# Exploring a nanobody interface with a Bacillus PPC domain protein

The starting design is a nanobody that sets all three of its CDR loops against a tyrosine-rich patch of strands and loops. Its target is a PPC domain-containing protein from the Bacillus cereus group, possibly represented here by a single domain.

Target sequence: MRGSLLGDDSLDVYKFTVAEPRNLHIAVQNENKIGMTWVLHHESDLQQYVAYGKEQGDSIIESYQAKPGTYYLYVYKYTNQNGTYQLSIN

Starting nanobody: QLQLVESGGGLVQAGGSMRLSCAASRNVVSYVMGWHRQAPGKQRELVAKILIEAIIYADSVKGRFTISRDNTKNTVYLQMNSLKVEDTAVYYCAAFSLTRRRTYWGQGTQVTVSS

Folding the sequences together gives this model.
Amino acid sequence: MRGSLLGDDSLDVYKFTVAEPRNLHIAVQNENKIGMTWVLHHESDLQQYVAYGKEQGDSIIESYQAKPGTYYLYVYKYTNQNGTYQLSIN
Amino acid sequence: QLQLVESGGGLVQAGGSMRLSCAASRNVVSYVMGWHRQAPGKQRELVAKILIEAIIYADSVKGRFTISRDNTKNTVYLQMNSLKVEDTAVYYCAAFSLTRRRTYWGQGTQVTVSS
């Protein structure tokens, strides 16, 4: 799925559910080499992330052993540059 | 409510160093923490911000200032080296909540750099 972070829009939020325990593979492809990252929260604690993306080239990737529940994925640009990205949650 | 309290400001000679601290009233590990400054007659500008391992500095302070955090103390620091007169400003701690999409501000601390 494709997203964009343009102008003052520095944050995209994605919501999804996990029905059974599983390993999640989350990848953001940084198409314009902007300063960006992602942070994952479980519904049980919105003050503490459970995972965050690590840079590997133009990809921002992490695997996470997910317990069931609702998750919020925050894709954030920390620079003023505009860009697009491809998100996959597998 | 999240509250932020800055400390460490004061008077320093040009070329000197100073460290600012920002104590948060609760866990801010998932916040975008930052320092902004406002000189008299100027707009507030970003100095540095940090989210987890991602750090950005304003061009005017790169190589001279270092942002860091101690999550066990809910505290963010700004180490300022090689200070210049143009660094004179009120420095504000800021916390941007990803989950609430809101910025919280401290009251500010004055930094004055004399020649």
């Amino acid at each position: 799925m494709r997203g964009s972070l343009l102008g003052d829009d520095s944050l995209d939020v994605y919501k999804f559910t996990v029905a059974e325990p599983r390993n999640l593979h989350i990848a953001v492809q940084n198409e314009n080499k902007i300063g960006m990252t992602w942070v994952l929260h479980h519904e049980s604690d919105l003050q503490q992330y459970v995972a965050y993306g690590k840079e590997q080239g133009d990809s921002i990737i992490e695997s996470y052993q997910a317990k069931p529940g609702t998750y919020y994925l925050y894709v954030y640009k920390y620079t003023n540059q505009n860009g697009t990205y491809q998100l996959s949650i597998n | 409510q999240l509250q932020l309290v800055e400390s460490g400001g004061g008077l320093v000679q040009a070329g000197g160093s100073m460290r600012l601290s920002c104590a948060a009233s609760r866990n801010v590990v998932s916040y975008v923490m930052g320092w902004h400054r406002q000189a008299p007659g100027k707009q507030r500008e970003l100095v540095a911000k940090i989210l987890i391992e991602a750090i950005i500095y304003a061009d005017s302070v790169k190589g001279r200032f270092t942002i860091s955090r101690d999550n066990t103390k809910n505290t963010v620091y700004l180490q300022m080296n090689s200070l210049k007169v143009e660094d004179t400003a009120v420095y504000y701690c800021a916390a941007f909540s990803l989950t609430r999409r809101r910025t919280y501000w401290g009251q500010g601390t004055q930094v004055t750099v004399s020649s």

All structures and outcomes here come from computer prediction, with nothing measured at the bench. Residues are numbered sequentially along each chain, without an antibody numbering scheme.

CDR1 lies by the target's His41 and its loop from Gln47 to Tyr49. CDR2 spreads over target Tyr49, Tyr52, Tyr76 and Tyr78, while CDR3 places Leu98 among target Leu11, Val39, Tyr74 and Tyr76. Each variant is built from, and compared with, the working design, meaning the best one so far.

1. What do R26L and Y31N do together in CDR1? Predicted affinity decreases. The binder's Tyr31 hydrogen-bonds to target Gln47 and its Arg26 grazes the same residue, whereas neither new side chain keeps a steady contact. A looser CDR1 may be the cause, though the replacements cannot be judged separately.

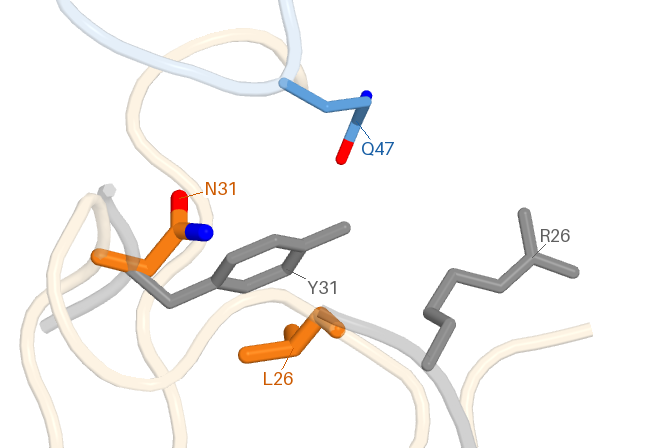
Y31N and R26L near target Gln47, with old side chains in gray, new ones in orange and target residues in blue. Only one of the repeated predictions is pictured each time, with dashes for its possible hydrogen bonds; a bond that most other predictions lack is treated as absent in the text.

2. How does I52L fare in CDR2? It is predicted to bind far worse. Leucine rests against target Tyr49 and Tyr52 just as isoleucine does, so the contacts leave the size of the loss unexplained. The isomers branch at different carbons, which suggests that exact shape matters here.

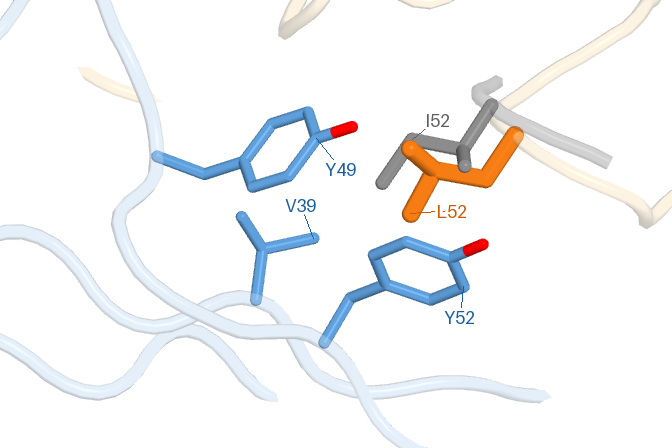
I52L beside target Val39, Tyr49 and Tyr52.

3. What happens with L51R, also in CDR2? The result is a large predicted loss. The binder's Leu51 lies against target Tyr76, and with arginine the nanobody cannot be placed reliably. A long, charged side chain probably sits poorly against this largely nonpolar surface.

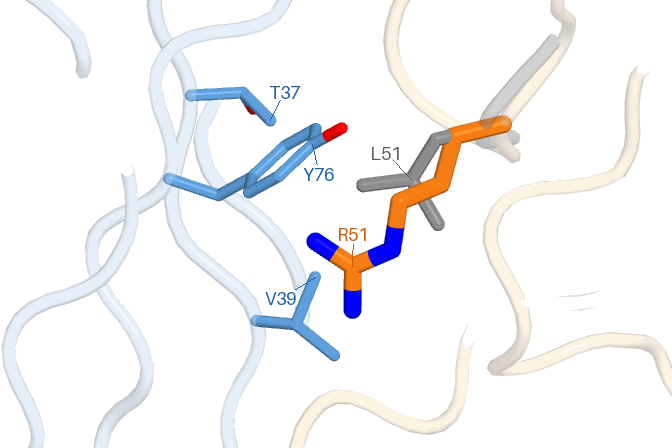
L51R laid onto the earlier design's pose, with target Thr37, Val39 and Tyr76.

4. What comes of V29A in CDR1? Predicted affinity increases, and this becomes the working design. Valine presses on target Gln48 and Tyr49, while alanine only skims them, and the binder's Arg26 now settles against target Gln47. The smaller side chain may let CDR1 sit more comfortably.

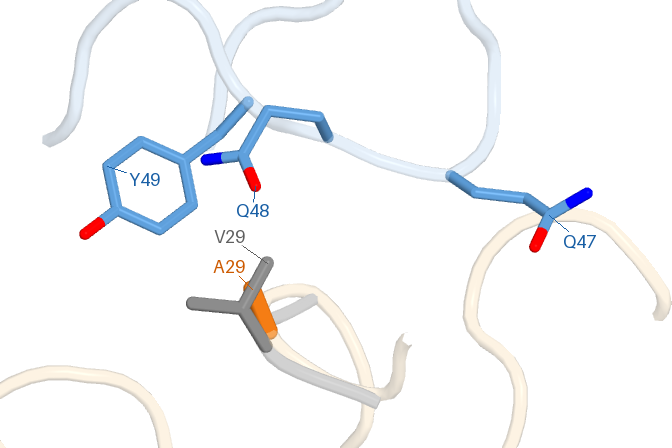
V29A alongside target Gln47, Gln48 and Tyr49.

5. How does R101K affect the design? Predicted affinity is about unchanged, and arginine stays. In the working design, this CDR3 residue leans on target Leu11 and hydrogen-bonds to its backbone. Lysine keeps the packing and the positive charge without the bond, which therefore seems to contribute little.

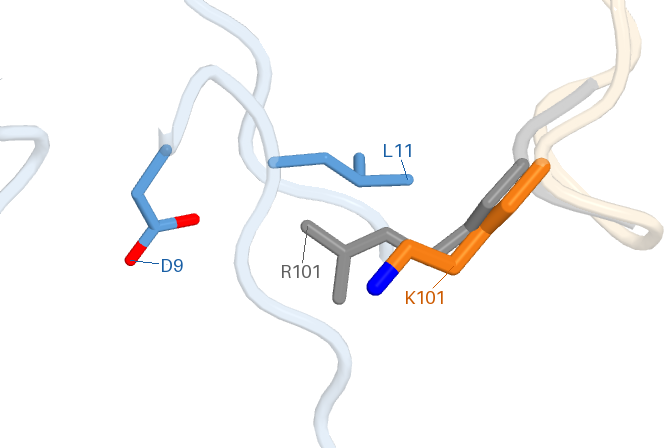
R101K with target Asp9 and Leu11.

6. What follows from pairing Y31M with I56Y? The variant is predicted to bind better, and both replacements join the working design. In CDR2, Ile56 meets only target Thr79, but tyrosine also reaches target Tyr78 and hydrogen-bonds to Asn80. Binder position 31 by now has no lasting contact with either side chain. The new tyrosine's ring and hydroxyl are the likelier source of the gain, although no variant isolates them.

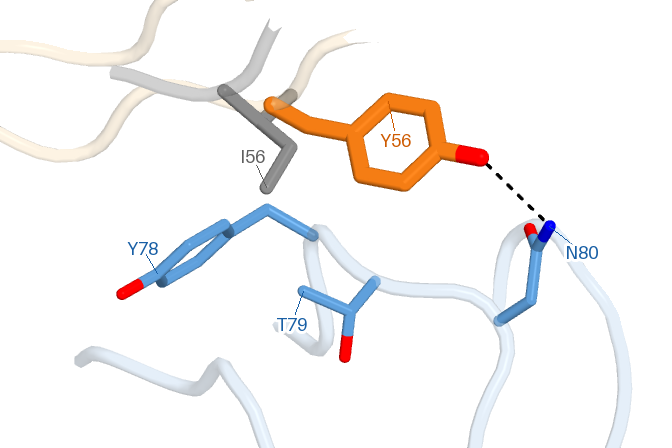
I56Y beside target Tyr78, Thr79 and Asn80.

7. What does S30A do in CDR1? Predicted binding stays about level, so serine remains. The binder's Ser30 hydrogen-bonds to target His41 and the backbone of Tyr49, while alanine rests on target Gln48 instead. Those bonds appear dispensable, or else new packing, including binder Thr99 on target His41, makes up for them.

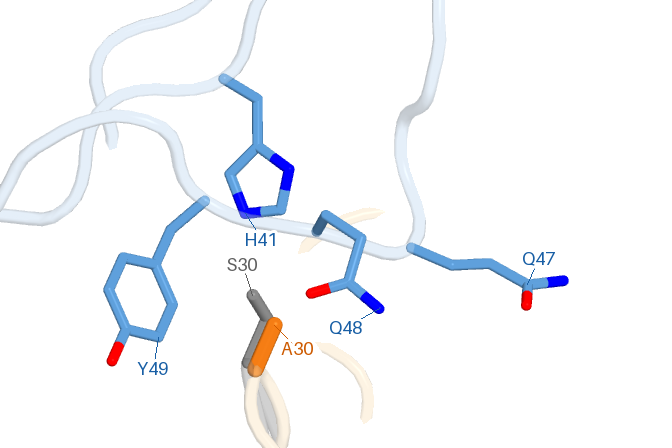
S30A among target His41, Gln47, Gln48 and Tyr49.

8. How do R26H and V32F fare together in CDR1? Predicted affinity decreases sharply. Beforehand, binder Arg26 only brushes target Gln47, while binder Val32 sits against target Tyr76. Afterward, no dependable arrangement of the complex emerges. Crowding by the phenylalanine ring is plausible, but the histidine may also contribute.

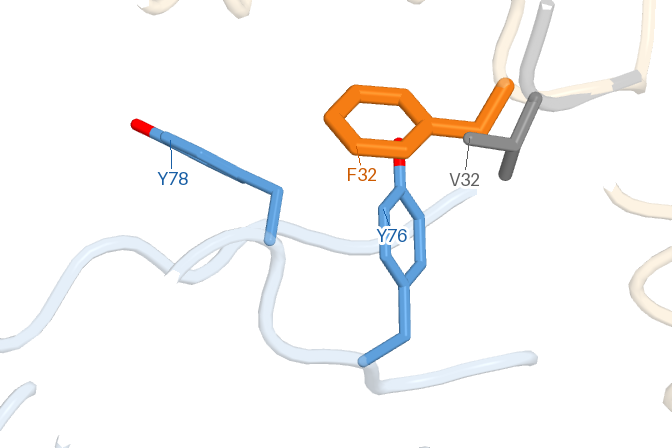
V32F near target Tyr76 and Tyr78.

9. What about A54V in CDR2 with T99L in CDR3? This pair is predicted to bind worse. Valine keeps alanine's contact with target Tyr78. Threonine touches target Leu46 and Tyr74, but leucine retains only Leu46. Losing the tyrosine contact could matter, as could the added bulk at either position.

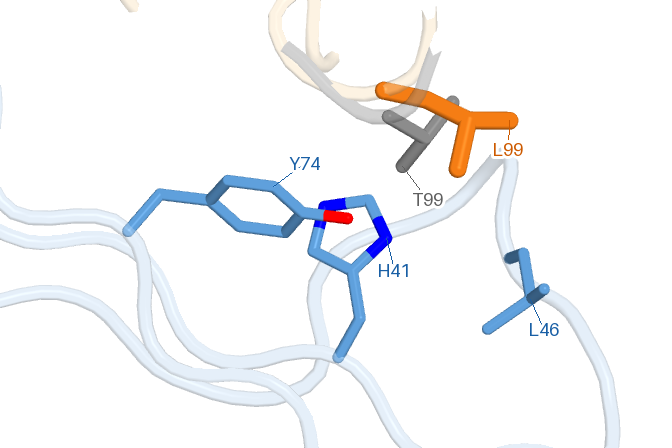
T99L with target His41, Leu46 and Tyr74.

10. Where do L98H and T99M in CDR3 lead? They bring a large predicted loss. The binder's Leu98 nestles among target Leu11, Val39, Tyr74 and Tyr76, and the variant has no trustworthy modelled position. Polar histidine probably suits that hydrophobic patch badly, though its effect is entangled with methionine's.

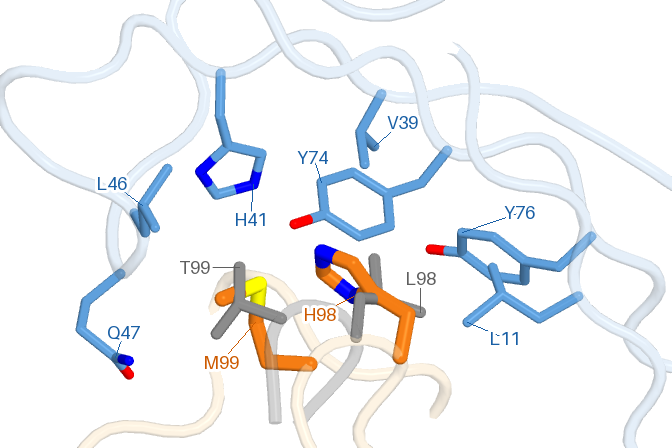
L98H and T99M amid target residues including Leu11, Val39, Leu46, Tyr74 and Tyr76.

11. What is the effect of S30R with L51A? The nanobody is predicted to bind far worse. In the working design, Ser30 bonds to target His41 and Tyr49, and Leu51 covers target Val39 and Tyr76. The variant's placement is too uncertain to read contacts from. Arginine may crowd CDR1, alanine may leave a gap under CDR2, or both.

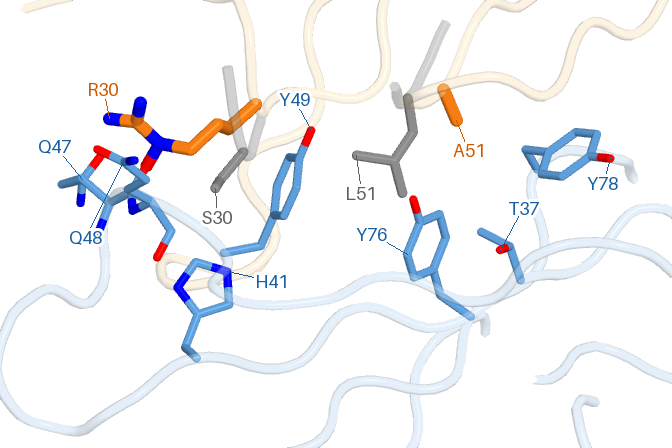
S30R and L51A with target residues including His41, Tyr49 and Tyr76.

12. How does K49W play out in CDR2? Predicted affinity decreases steeply. The binder's Lys49 forms a salt bridge with target Asp9, hydrogen-bonds to Tyr76 and lies along Tyr78. With tryptophan, no convincing complex is found. A bulky, neutral ring presumably cannot stand in for a flexible chain with a charged tip.

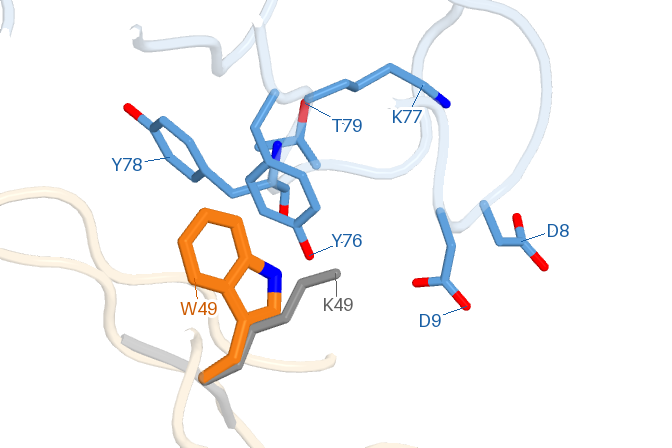
K49W laid onto the earlier design's pose, near target Asp9, Tyr76 and Tyr78.

13. What do S30M and R101M do in combination? A large predicted loss follows. Binder Met30 trades serine's hydrogen bonds for packing along target Gln47 to Tyr49, and binder Met101 touches target Leu11 without arginine's backbone bond. Since S30A and R101K shed those bonds harmlessly, bulk at position 30 or lost charge at 101 is a likelier cause.

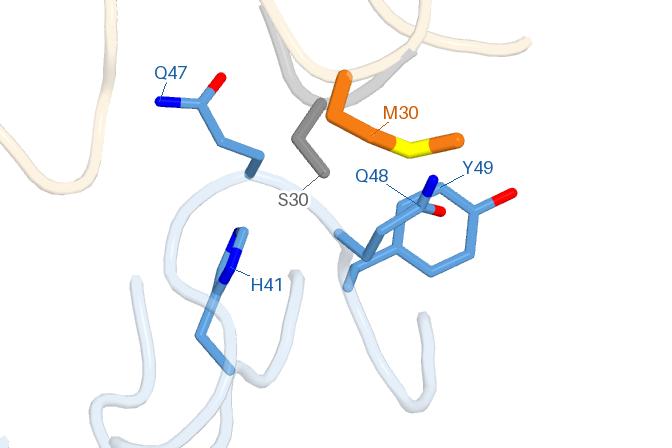
S30M beside target His41, Gln47, Gln48 and Tyr49.

14. How does the design respond to S30F and I52Y? It is predicted to bind much worse. Phenylalanine leans on target Gln47 in place of serine's hydrogen bonds. The new tyrosine keeps isoleucine's contacts with target Val39 and Tyr49 but misses the target's own Tyr52. Either ring may be too large for its site.

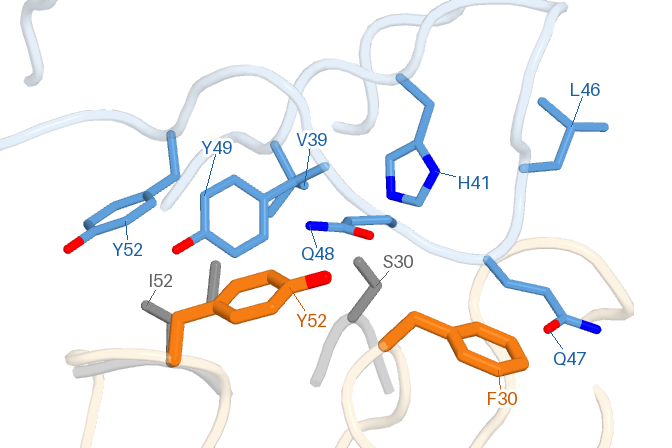
S30F and I52Y with target residues including Val39, Gln47, Tyr49 and Tyr52.

15. What results from A29Y with I55K? Predicted affinity decreases. Tyrosine presses against target Gln48, which alanine only grazes, while binder position 55 hardly reaches target Tyr78 either way. Binder Ile52 also loses target Val39. The result fits the preference for a small residue suggested by V29A, though lysine could share responsibility.

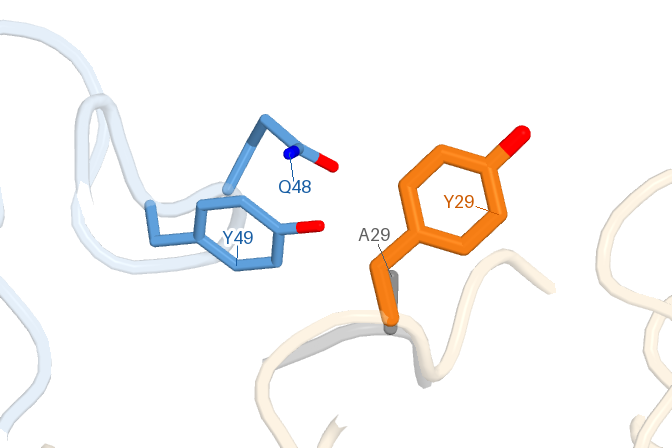
A29Y next to target Gln48 and Tyr49.

16. What does L51W do on its own? It produces a large predicted loss. Tryptophan keeps leucine's contacts with target Val39 and Tyr76 and adds Thr37 and Trp38. Elsewhere, however, binder Asn27 loses its bond to target Gln48, and binder Phe96 leaves target Leu11. The big ring may gain local contact by unsettling the other loops.

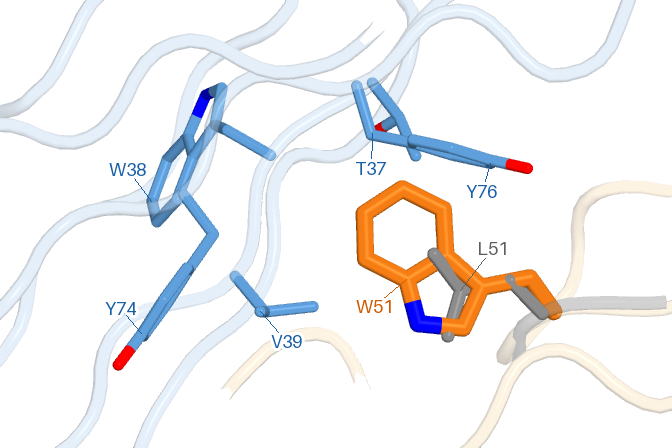
L51W among target Thr37, Trp38, Val39, Tyr74 and Tyr76.

17. How do L51A and E53D fare in CDR2? Predicted binding is far worse. Alanine touches target Tyr76 and Tyr78 but gives up Val39, and aspartate stays against target Tyr52 without glutamate's hydrogen bond. Binder Lys49 and Phe96 also lose their hold on target Tyr76. Both new side chains may be too short, though their separate effects are unknown.

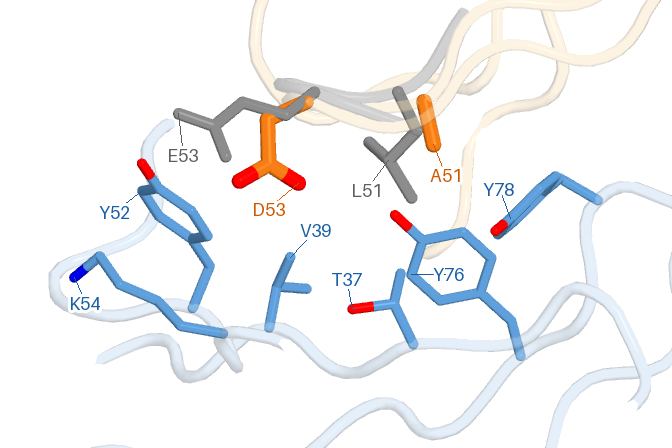
L51A and E53D with target residues including Val39, Tyr52, Tyr76 and Tyr78.

18. What happens with R26K and V32L in CDR1? Predicted affinity decreases greatly. Lysine drops arginine's faint contact with target Gln47. Leucine meets target Tyr76 as valine does, but binder Lys49 loses its bond to that tyrosine, and binder Leu51 and Leu98 part from target Val39. As with V32F, extra bulk may disturb the neighbors, although both variants also alter position 26.

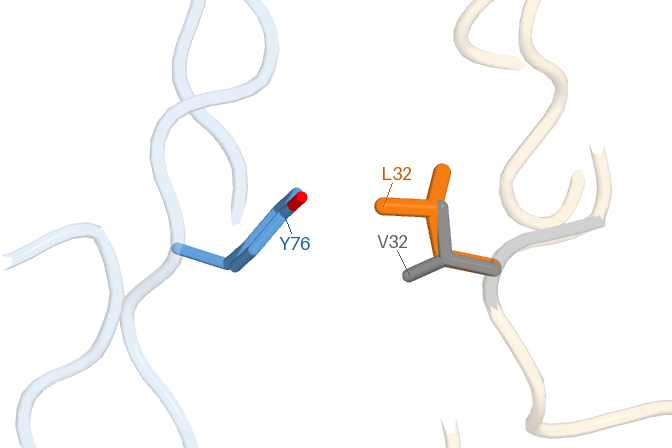
V32L beside target Tyr76.

The best design overall is variant 6, which carries V29A, Y31M and I56Y. It is predicted to bind far better than the starting nanobody, and its interface is modelled with confidence.

Final nanobody: QLQLVESGGGLVQAGGSMRLSCAASRNVASMVMGWHRQAPGKQRELVAKILIEAIYYADSVKGRFTISRDNTKNTVYLQMNSLKVEDTAVYYCAAFSLTRRRTYWGQGTQVTVSS

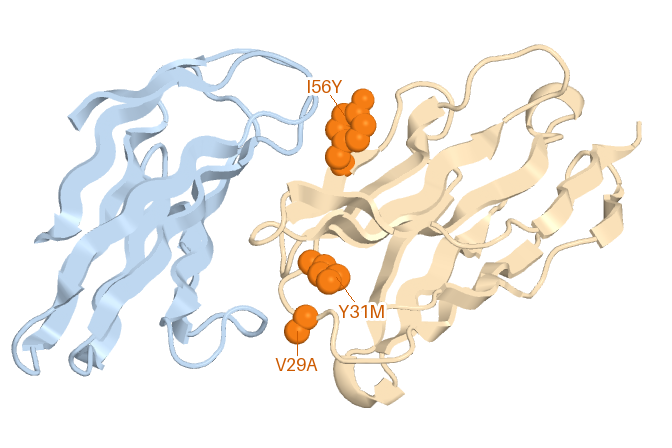
The whole final complex, with the target in pale blue, the binder in pale orange and side chains that differ from the start as orange spheres.

## What this target wants from a binder

The predictions favor medium-sized hydrophobic side chains over the target's Val39 and surrounding tyrosines. The binder's Val32, Leu51, Ile52 and Leu98 supply these, supported by Phe96. The evidence is most direct for Leu51 and Ile52, where single replacements cause large predicted losses, even a swap between isomers.

Around that core, the favored design pairs binder Lys49 with target Asp9 and Tyr76, and binder Glu53 with target Tyr52. A tyrosine at binder position 56 extends the interface along the target loop from Tyr78 to Asn80. In CDR3, Thr99 meets target Leu46 and Tyr74, and position 101 accepts either arginine or lysine. Beside target Gln48 and Tyr49, small residues fare best: alanine at binder position 29, and serine or alanine at 30.

The predictions argue against arginine or tryptophan at binder position 51, leucine at 52 and tryptophan at 49. Less directly, since the evidence comes from paired replacements, they also discourage bulk at 29, 30 and 32, alanine at 51 and a polar ring at 98.